Shaping a minibinder for a Lentzea MerR family regulator

The target is a DNA-binding transcriptional regulator of the MerR family from Lentzea, or possibly one domain of it. Its site is largely helical, a nonpolar surface with charged residues alongside.

Target sequence: MRIGELSARTGISIRSLRYYEQRGLLTSTRTTGAHRLYPDDAVDRVHMLRRLFDAGLSSETIAALLPCVDTPSDDITAQTLEVMRRERERIDAQVSALLTTRDHLDALMAGTEDHLARQRDDALAAG

The starting binder has 63 residues and meets the site mainly through its first two helices.

Starting sequence: MISREAARRAARALMEYAYRKLRRMGYSDEEARRYLRRNMRAAFEILRPFDFPVDLEEILREL

A model of the two together, with the target as the first chain:
């Protein structure tokens, strides 16, 4: 099917479909007339891609995940697993940094609450 | 950062797509589920980075 029909059947804009193709997430074939054609299962793939983006995944993360579903082969699955492990380690480091930042903020908030409580106690004693 | 519910939705989207693809390729229901169980564990580790695992068996039952 042409990109216009794929857009109509999925409800996804042509601009978004081109973005998916640019990022390597969606593939087409070209005819001798230079038109792009998408296979009939492209509808399912576009719906899946939309759901992954809606969940907040980056195009890089999605591209790393797609080999798991594109090739039913144990060899390719093992290669994909190694890529995924590296990506997971990178994400874990980012989360660890954010948790450290959260803990610092929590400590600052607790100290501020203690200061505020002492101000109230001092005011009541003076009053 | 993705929420726990968003990670589960993403995992379901991947598994639904893969299941349909395997069935179109001629895999039986049981063969498709066995493939998914064996091969999607790594993908779920990426989608559930830290606090809650995706329940692979729950998603398989819902396919």

All structures and binding effects here come from computational prediction, with nothing measured in a laboratory. Each variant makes substitutions in the incumbent, the best binder so far, and is compared with it. Substitutions carry forward only when a variant becomes the new incumbent.

1. Q: Would L14A/K21F make the binder better? A: Probably not; it looks far worse. In the incumbent's first helix, Leu14 rests against target Leu52, while Lys21 forms a salt bridge and a backbone hydrogen bond with target Asp70. The variant cannot be placed reliably, and either the lost bulk or the lost charge could be responsible.

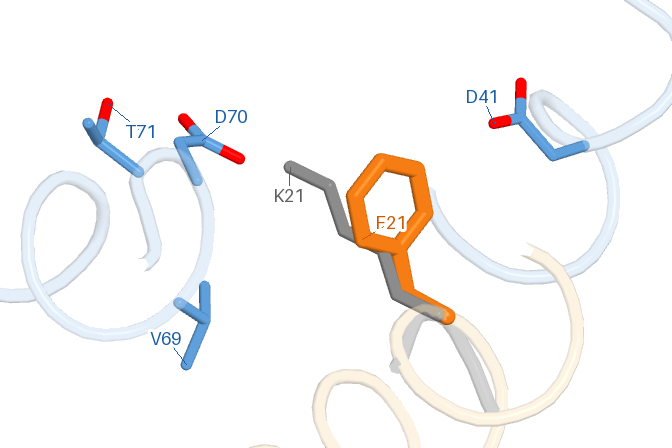
K21F laid onto the incumbent's pose, with the old side chain gray, the new one orange, and target residues including Val69 and Asp70 blue. Dashes in these pictures mark polar contacts in a single prediction; the discussion ignores those that don't recur across predictions.

2. Q: Compared with the incumbent, does L14V/A42G improve binding? A: No, predicted binding is on a par. Binder Val14 still reaches target Leu52, suggesting that a smaller branched side chain can serve here. In the second helix, Ala42 has no lasting contact, and its glycine replacement only grazes target Met84.

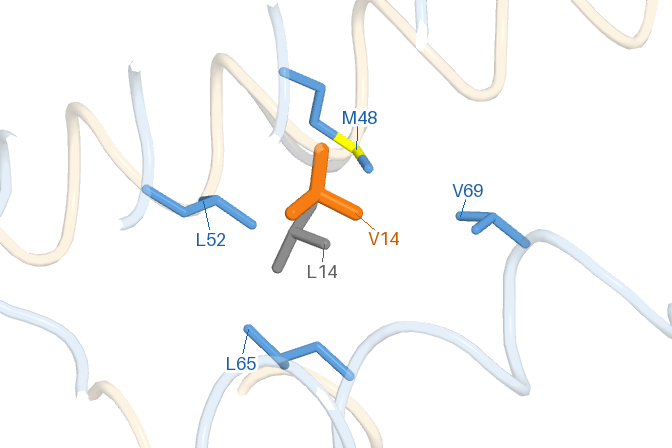
L14V with target Met48, Leu52, Leu65 and Val69.

3. Q: A10Y/A13D: keep or toss? A: Toss; predicted binding worsens greatly. Both alanines lie on the first helix, Ala10 brushing target Leu52, Ala55 and Leu57, and Ala13 sitting against target Arg51. No dependable binding arrangement emerges. A large ring or a charged group may fit poorly where the proteins approach so closely.

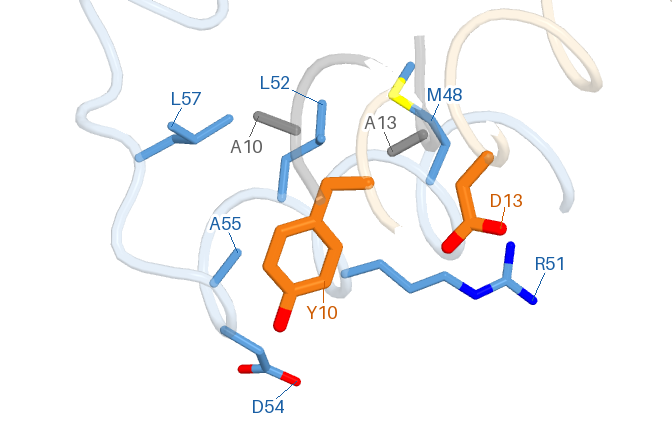
A10Y/A13D with target Arg51, Leu52, Ala55 and Leu57.

4. Q: What would you expect A6L/Y17G to do to binding strength? A: Probably weaken it greatly. On the first helix, Ala6 touches target Ala55, while Tyr17 lies against target Asp44, Arg45, Met48 and Val69 and hydrogen bonds to that arginine. Glycine removes the whole ring and tends to loosen helices. This could explain why the variant's placement is uncertain, although A6L may contribute.

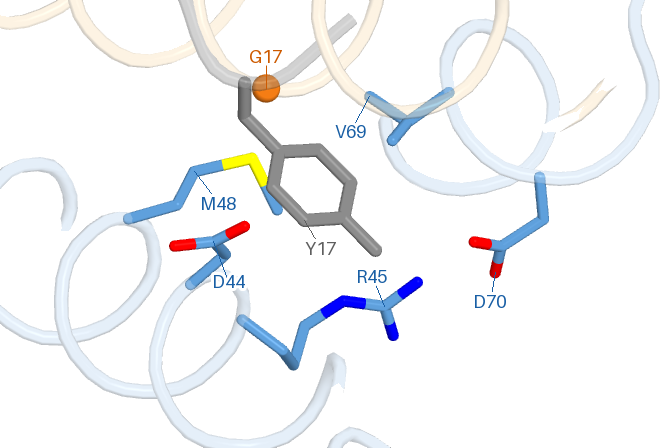
Y17G with target Asp44, Arg45, Met48 and Val69.

5. Q: Does A6F/K21F improve affinity for the target? A: No, predicted affinity drops sharply. One phenylalanine replaces the small residue beside target Ala55, and the other removes the charge paired with target Asp70. The modelled complex is unreliable, as with the earlier K21F variant, but neither tests that substitution alone.

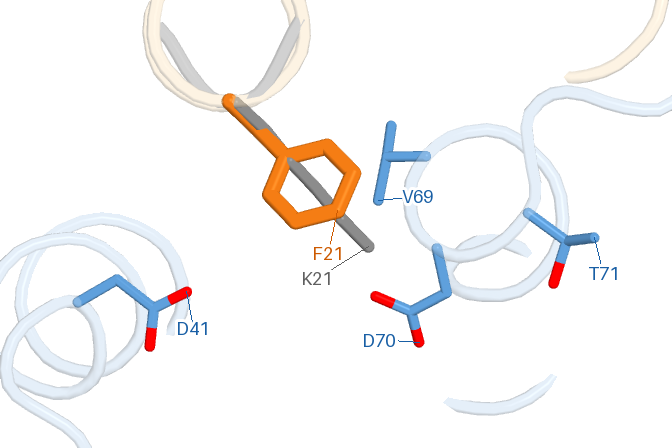
K21F laid onto the incumbent's pose, near target Asp41, Val69 and Asp70.

6. Q: Does L22M/R24W tend to improve or spoil binding? A: It is predicted to do neither. Binder position 22 has no persistent contact before or after. Nearby on the first helix, Trp24 gives up the arginine's salt bridges to target Asp41 and Asp44, and the binder shifts. Those bridges appear dispensable.

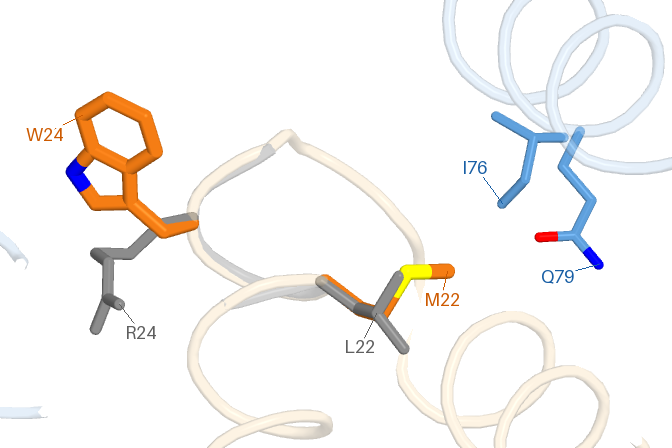
L22M/R24W with target Ile76 and Gln79, the old binder laid onto the new pose.

7. Q: Would N39Q/P49F make the binder better? A: Probably not; it looks unchanged. In the second helix, Asn39 skims target Cys68, whereas Gln39 leans on target Pro72. In the following loop, Phe49 reaches target Ile91 where proline had no regular partner, and binder Phe50 meets target Glu87. The added contact brings no evident gain.

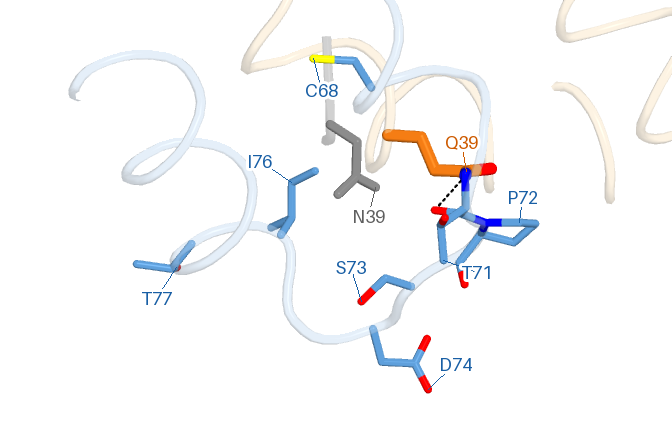
N39Q with target Cys68, Pro72 and Ile76.

8. Q: Compared with the incumbent, does Y17I/Y27H improve binding? A: No, predicted binding declines steeply, and the binder's position becomes uncertain. Ile17 remains nonpolar but lacks the tyrosine's ring and the hydroxyl suited to bonding with target Arg45. Binder loop residue Tyr27 only brushes target Pro72, so position 17 is the likelier, though unproven, cause.

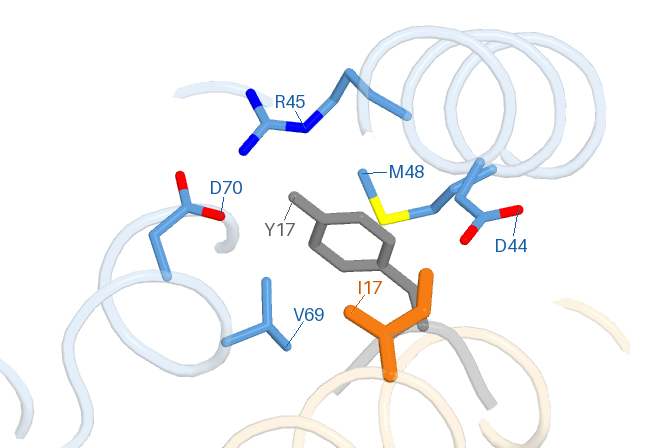
Y17I with target Asp44, Arg45, Met48 and Val69.

9. Q: E16Q/F50Y: keep or toss? A: Either; predicted binding is about the same, so the incumbent stays. On the first helix, neutral Gln16 loses the glutamate's salt bridge to target Arg51. Binder loop position 50, previously without a stable contact, now meets target Ile91, and binder Leu14 gains target Leu65. The bridge may matter little, or these gains may offset it.

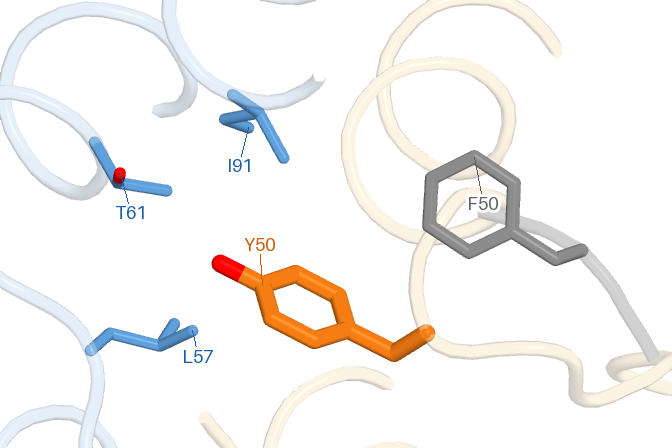
F50Y with target Leu57, Thr61 and Ile91, the old binder laid onto the new pose.

10. Q: What would you expect Y17Q/R24D to do to binding strength? A: Probably weaken it severely, with no trustworthy placement left. Binder Gln17 can hydrogen bond but offers no broad ring to target Met48 and Val69. Binder Asp24 puts a negative charge where arginine paired with target Asp41 and Asp44, so repulsion may add to the damage.

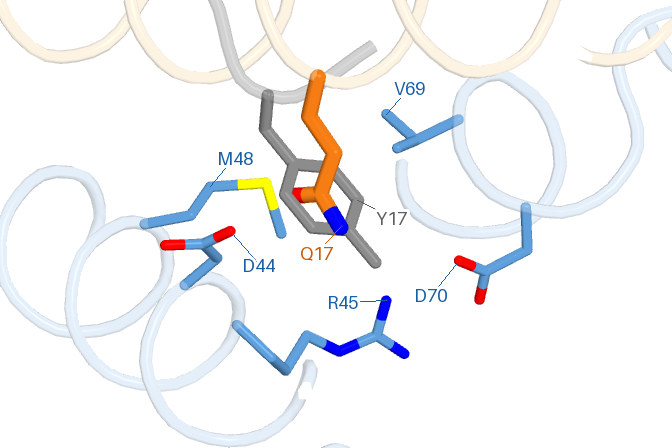
Y17Q with target Asp44, Arg45, Met48 and Val69.

11. Q: Does A13D/F50I improve affinity? A: No, predicted affinity drops. Binder Asp13 lies against target Arg51, as alanine does, but forms no salt bridge, and binder Glu16 loses its own bridge to that arginine. Binder position 50 makes no lasting contact either way. An opposite charge apparently does not guarantee a useful pairing.

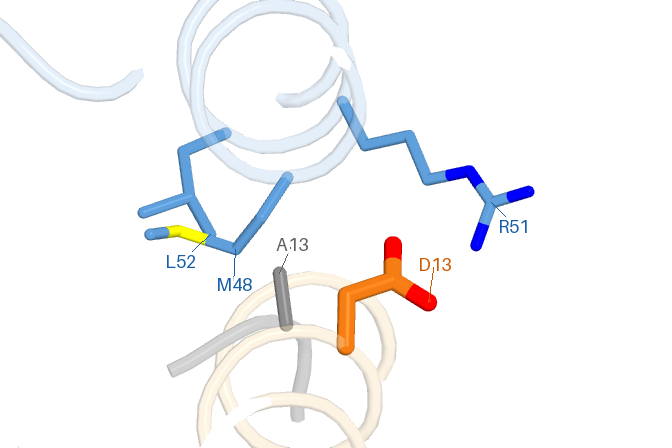
A13D with target Met48, Arg51 and Leu52.

12. Q: Does E5R/R20P tend to improve or spoil binding? A: It is predicted to improve it, and this variant becomes the incumbent. On the first helix, position 5 has no regular target partner before or after, while Pro20 gives up a salt bridge to target Asp44. Binder Arg9, Ala13 and Leu14 gain contact with target Ala55, Leu52 and Leu65 respectively, as binder Ile2, Ala6 and Arg24 lose contacts. Proline often bends a helix and might reseat this one, but neither substitution is tested alone.

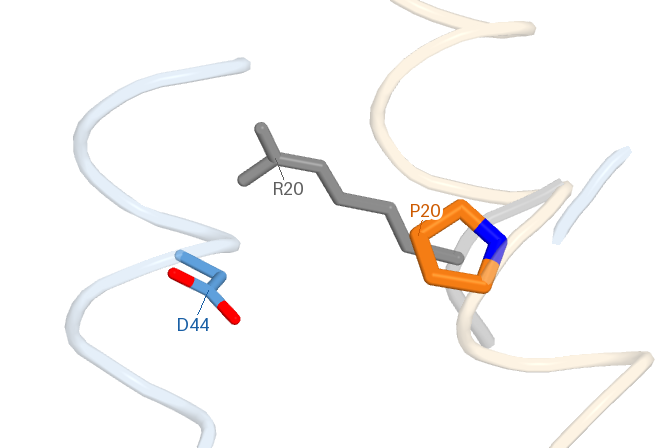
R20P with target Asp44.

13. Q: Would A13L/R38N make the binder better? A: Probably not; it looks worse. Binder Leu13 keeps the alanine's contacts with target Arg51 and Leu52, but the salt bridges to target Arg51 and Asp70 disappear. On the second helix, Arg38 lies against target Ile76 and hydrogen bonds to the backbone of target Asp74, whereas the shorter Asn38 only grazes that isoleucine. Crowding and lost reach are both plausible causes.

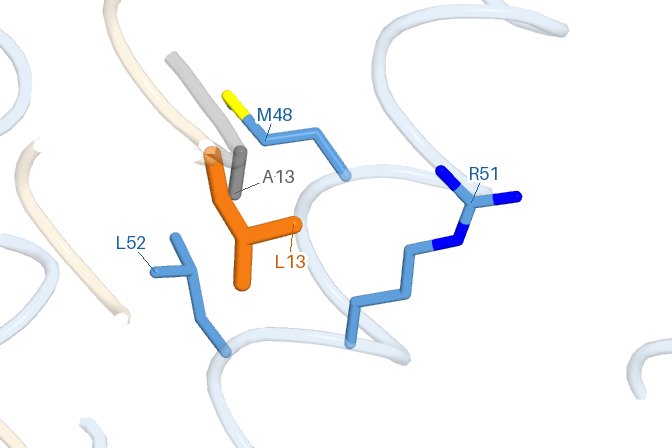
A13L with target Met48, Arg51 and Leu52.

14. Q: Compared with the incumbent, does A18Y/R38Q improve binding? A: No, predicted binding declines. On the first helix, Tyr18 keeps the alanine's contact with target Val69 and adds a hydrogen bond to target Asp70. However, binder Tyr17 switches its hydrogen bond from target Arg45 to Asp41, and binder Gln38 loses the arginine's hold on the target. The new ring may disturb its neighbour, though R38Q could also explain the decline.

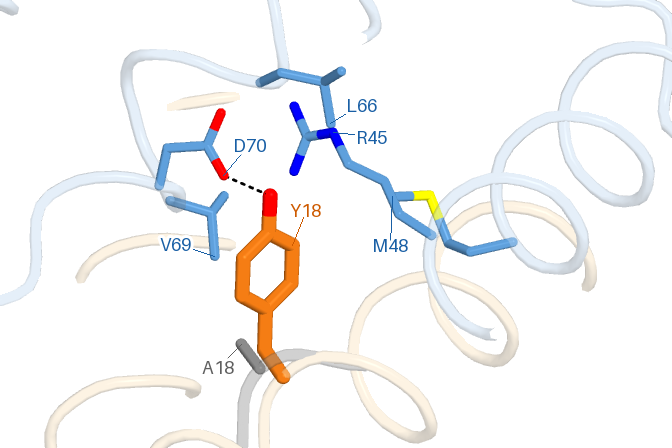
A18Y with target Arg45, Val69 and Asp70.

15. Q: I2L/F52Y: keep or toss? A: Keep; predicted binding improves, making this the incumbent. In the binder's opening loop, Ile2 only skims target Thr61, whereas Leu2 settles against target Gly56 and Leu57. Binder Ala6 regains target Ala55, and binder Leu47 and Pro49 gain target Ala64 and Leu65 respectively, though some first-helix contacts go. Binder loop position 52 stays without a regular partner. Leucine's different branching may fit better, but an indirect effect of F52Y remains possible.

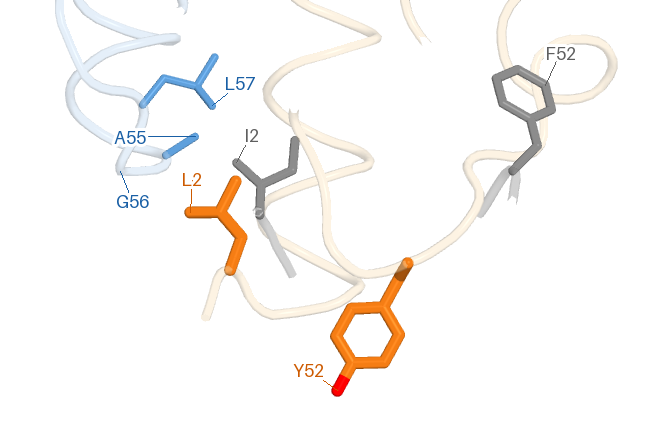
I2L/F52Y with target Ala55, Gly56 and Leu57, the old binder laid onto the new pose.

16. Q: What would you expect L14M/F50M to do to binding strength? A: Probably weaken it. Binder Met14 retains target Leu52 and Val69 and adds Leu65. However, binder Met50 loses the contact that Phe50 now makes with target Leu57, and binder Leu2 and Ala6 release target Gly56 and Ala55. Flexible methionines may support this nonpolar patch less well.

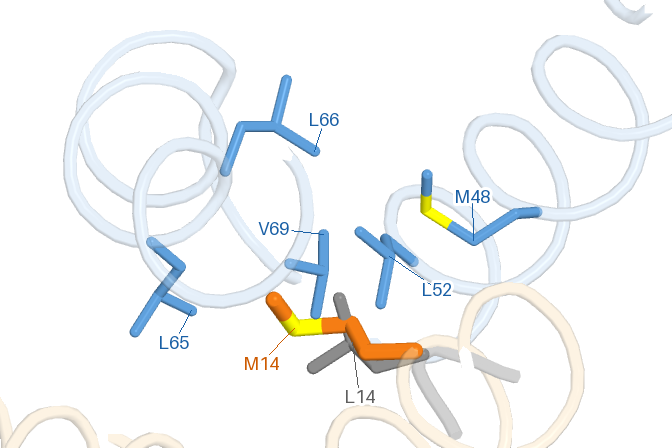
L14M with target Leu52, Leu65 and Val69.

17. Q: Does A13Q/Y27K improve affinity? A: No, predicted affinity falls a long way. Binder Gln13 adds a hydrogen bond to target Arg51, which loses its bridge to binder Glu16. Binder Lys27 trades the tyrosine's contact with target Pro72 for a salt bridge to target Asp74. The new polar links seem poor replacements for a close nonpolar fit.

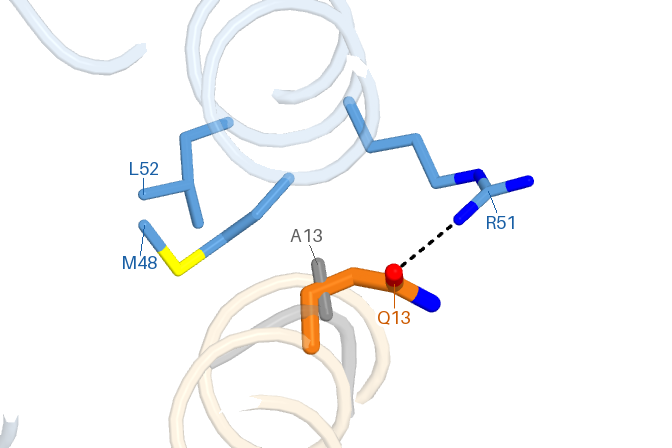
A13Q with target Met48, Arg51 and Leu52.

18. Q: Does A13L/Y35R tend to improve or spoil binding? A: It is predicted to spoil it badly. Binder Leu13 reaches target Leu52 as well as Arg51, and binder Glu16 again loses its bridge. On the second helix, Tyr35 covers target Pro72 and Ile76, while Arg35 instead bonds to that proline's backbone and pairs with target Asp74. This patch may prefer an aromatic face to a charge.

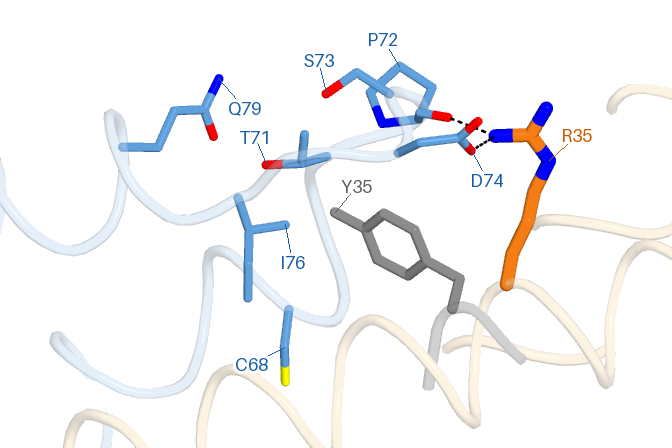
Y35R with target Pro72, Asp74 and Ile76.

19. Q: Would A13L/Y35H make the binder better? A: Probably not; it looks far worse. Binder Leu13 again adds target Leu52, with the bridge to target Arg51 lost. The binder's smaller His35 ring keeps target Pro72 but loses Ile76. The decline is milder with A13L/R38N, hinting that Tyr35 matters, although that variant starts from an earlier incumbent.

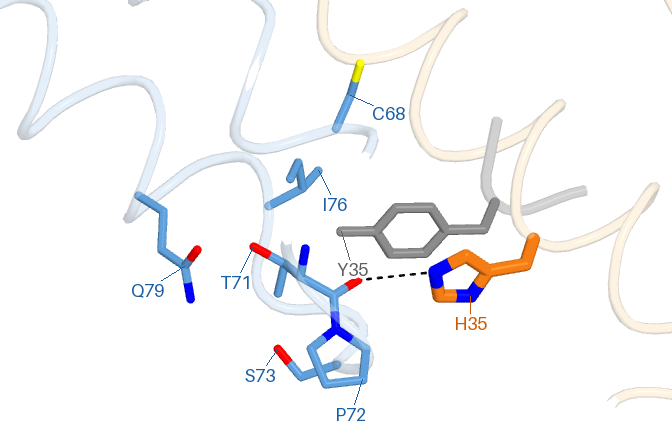
Y35H with target Cys68, Pro72 and Ile76.

The best design overall is variant 15, which carries I2L/E5R/R20P/F52Y. It is predicted to bind far better than the starting design, and its interface is modelled with confidence.

Final sequence: MLSRRAARRAARALMEYAYPKLRRMGYSDEEARRYLRRNMRAAFEILRPFDYPVDLEEILREL

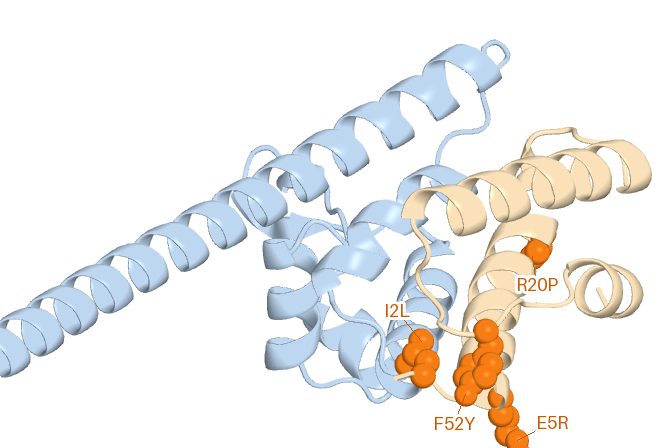
The final complex, with the target pale blue, the binder pale orange and the I2L/E5R/R20P/F52Y side chains as orange spheres.

The predictions favor a close, mostly nonpolar fit, though paired substitutions make each position's role an inference. On the binder's first helix, they favor tyrosine at 17 against target Arg45, Met48 and Val69, leucine or valine at 14 against target Leu52, and lysine at 21 for target Asp70. Small alanines suit binder positions 6, 10, 18 and especially 13. Binder Leu2 and Phe50 cover target Leu57, while binder Tyr27, Tyr35 and Arg38 hold the patch around target Pro72 and Ile76. Nonpolar binder residues 40, 43, 44, 46 and 47, never varied here, complete the interface around target Leu65, Cys68 and Val83.

The predictions argue against replacing binder Tyr17, enlarging those alanines, or trading the rings beside target Pro72 for charges. Salt bridges from binder positions 16, 20 and 24 appear negotiable, and an added contact is no assurance of better predicted binding.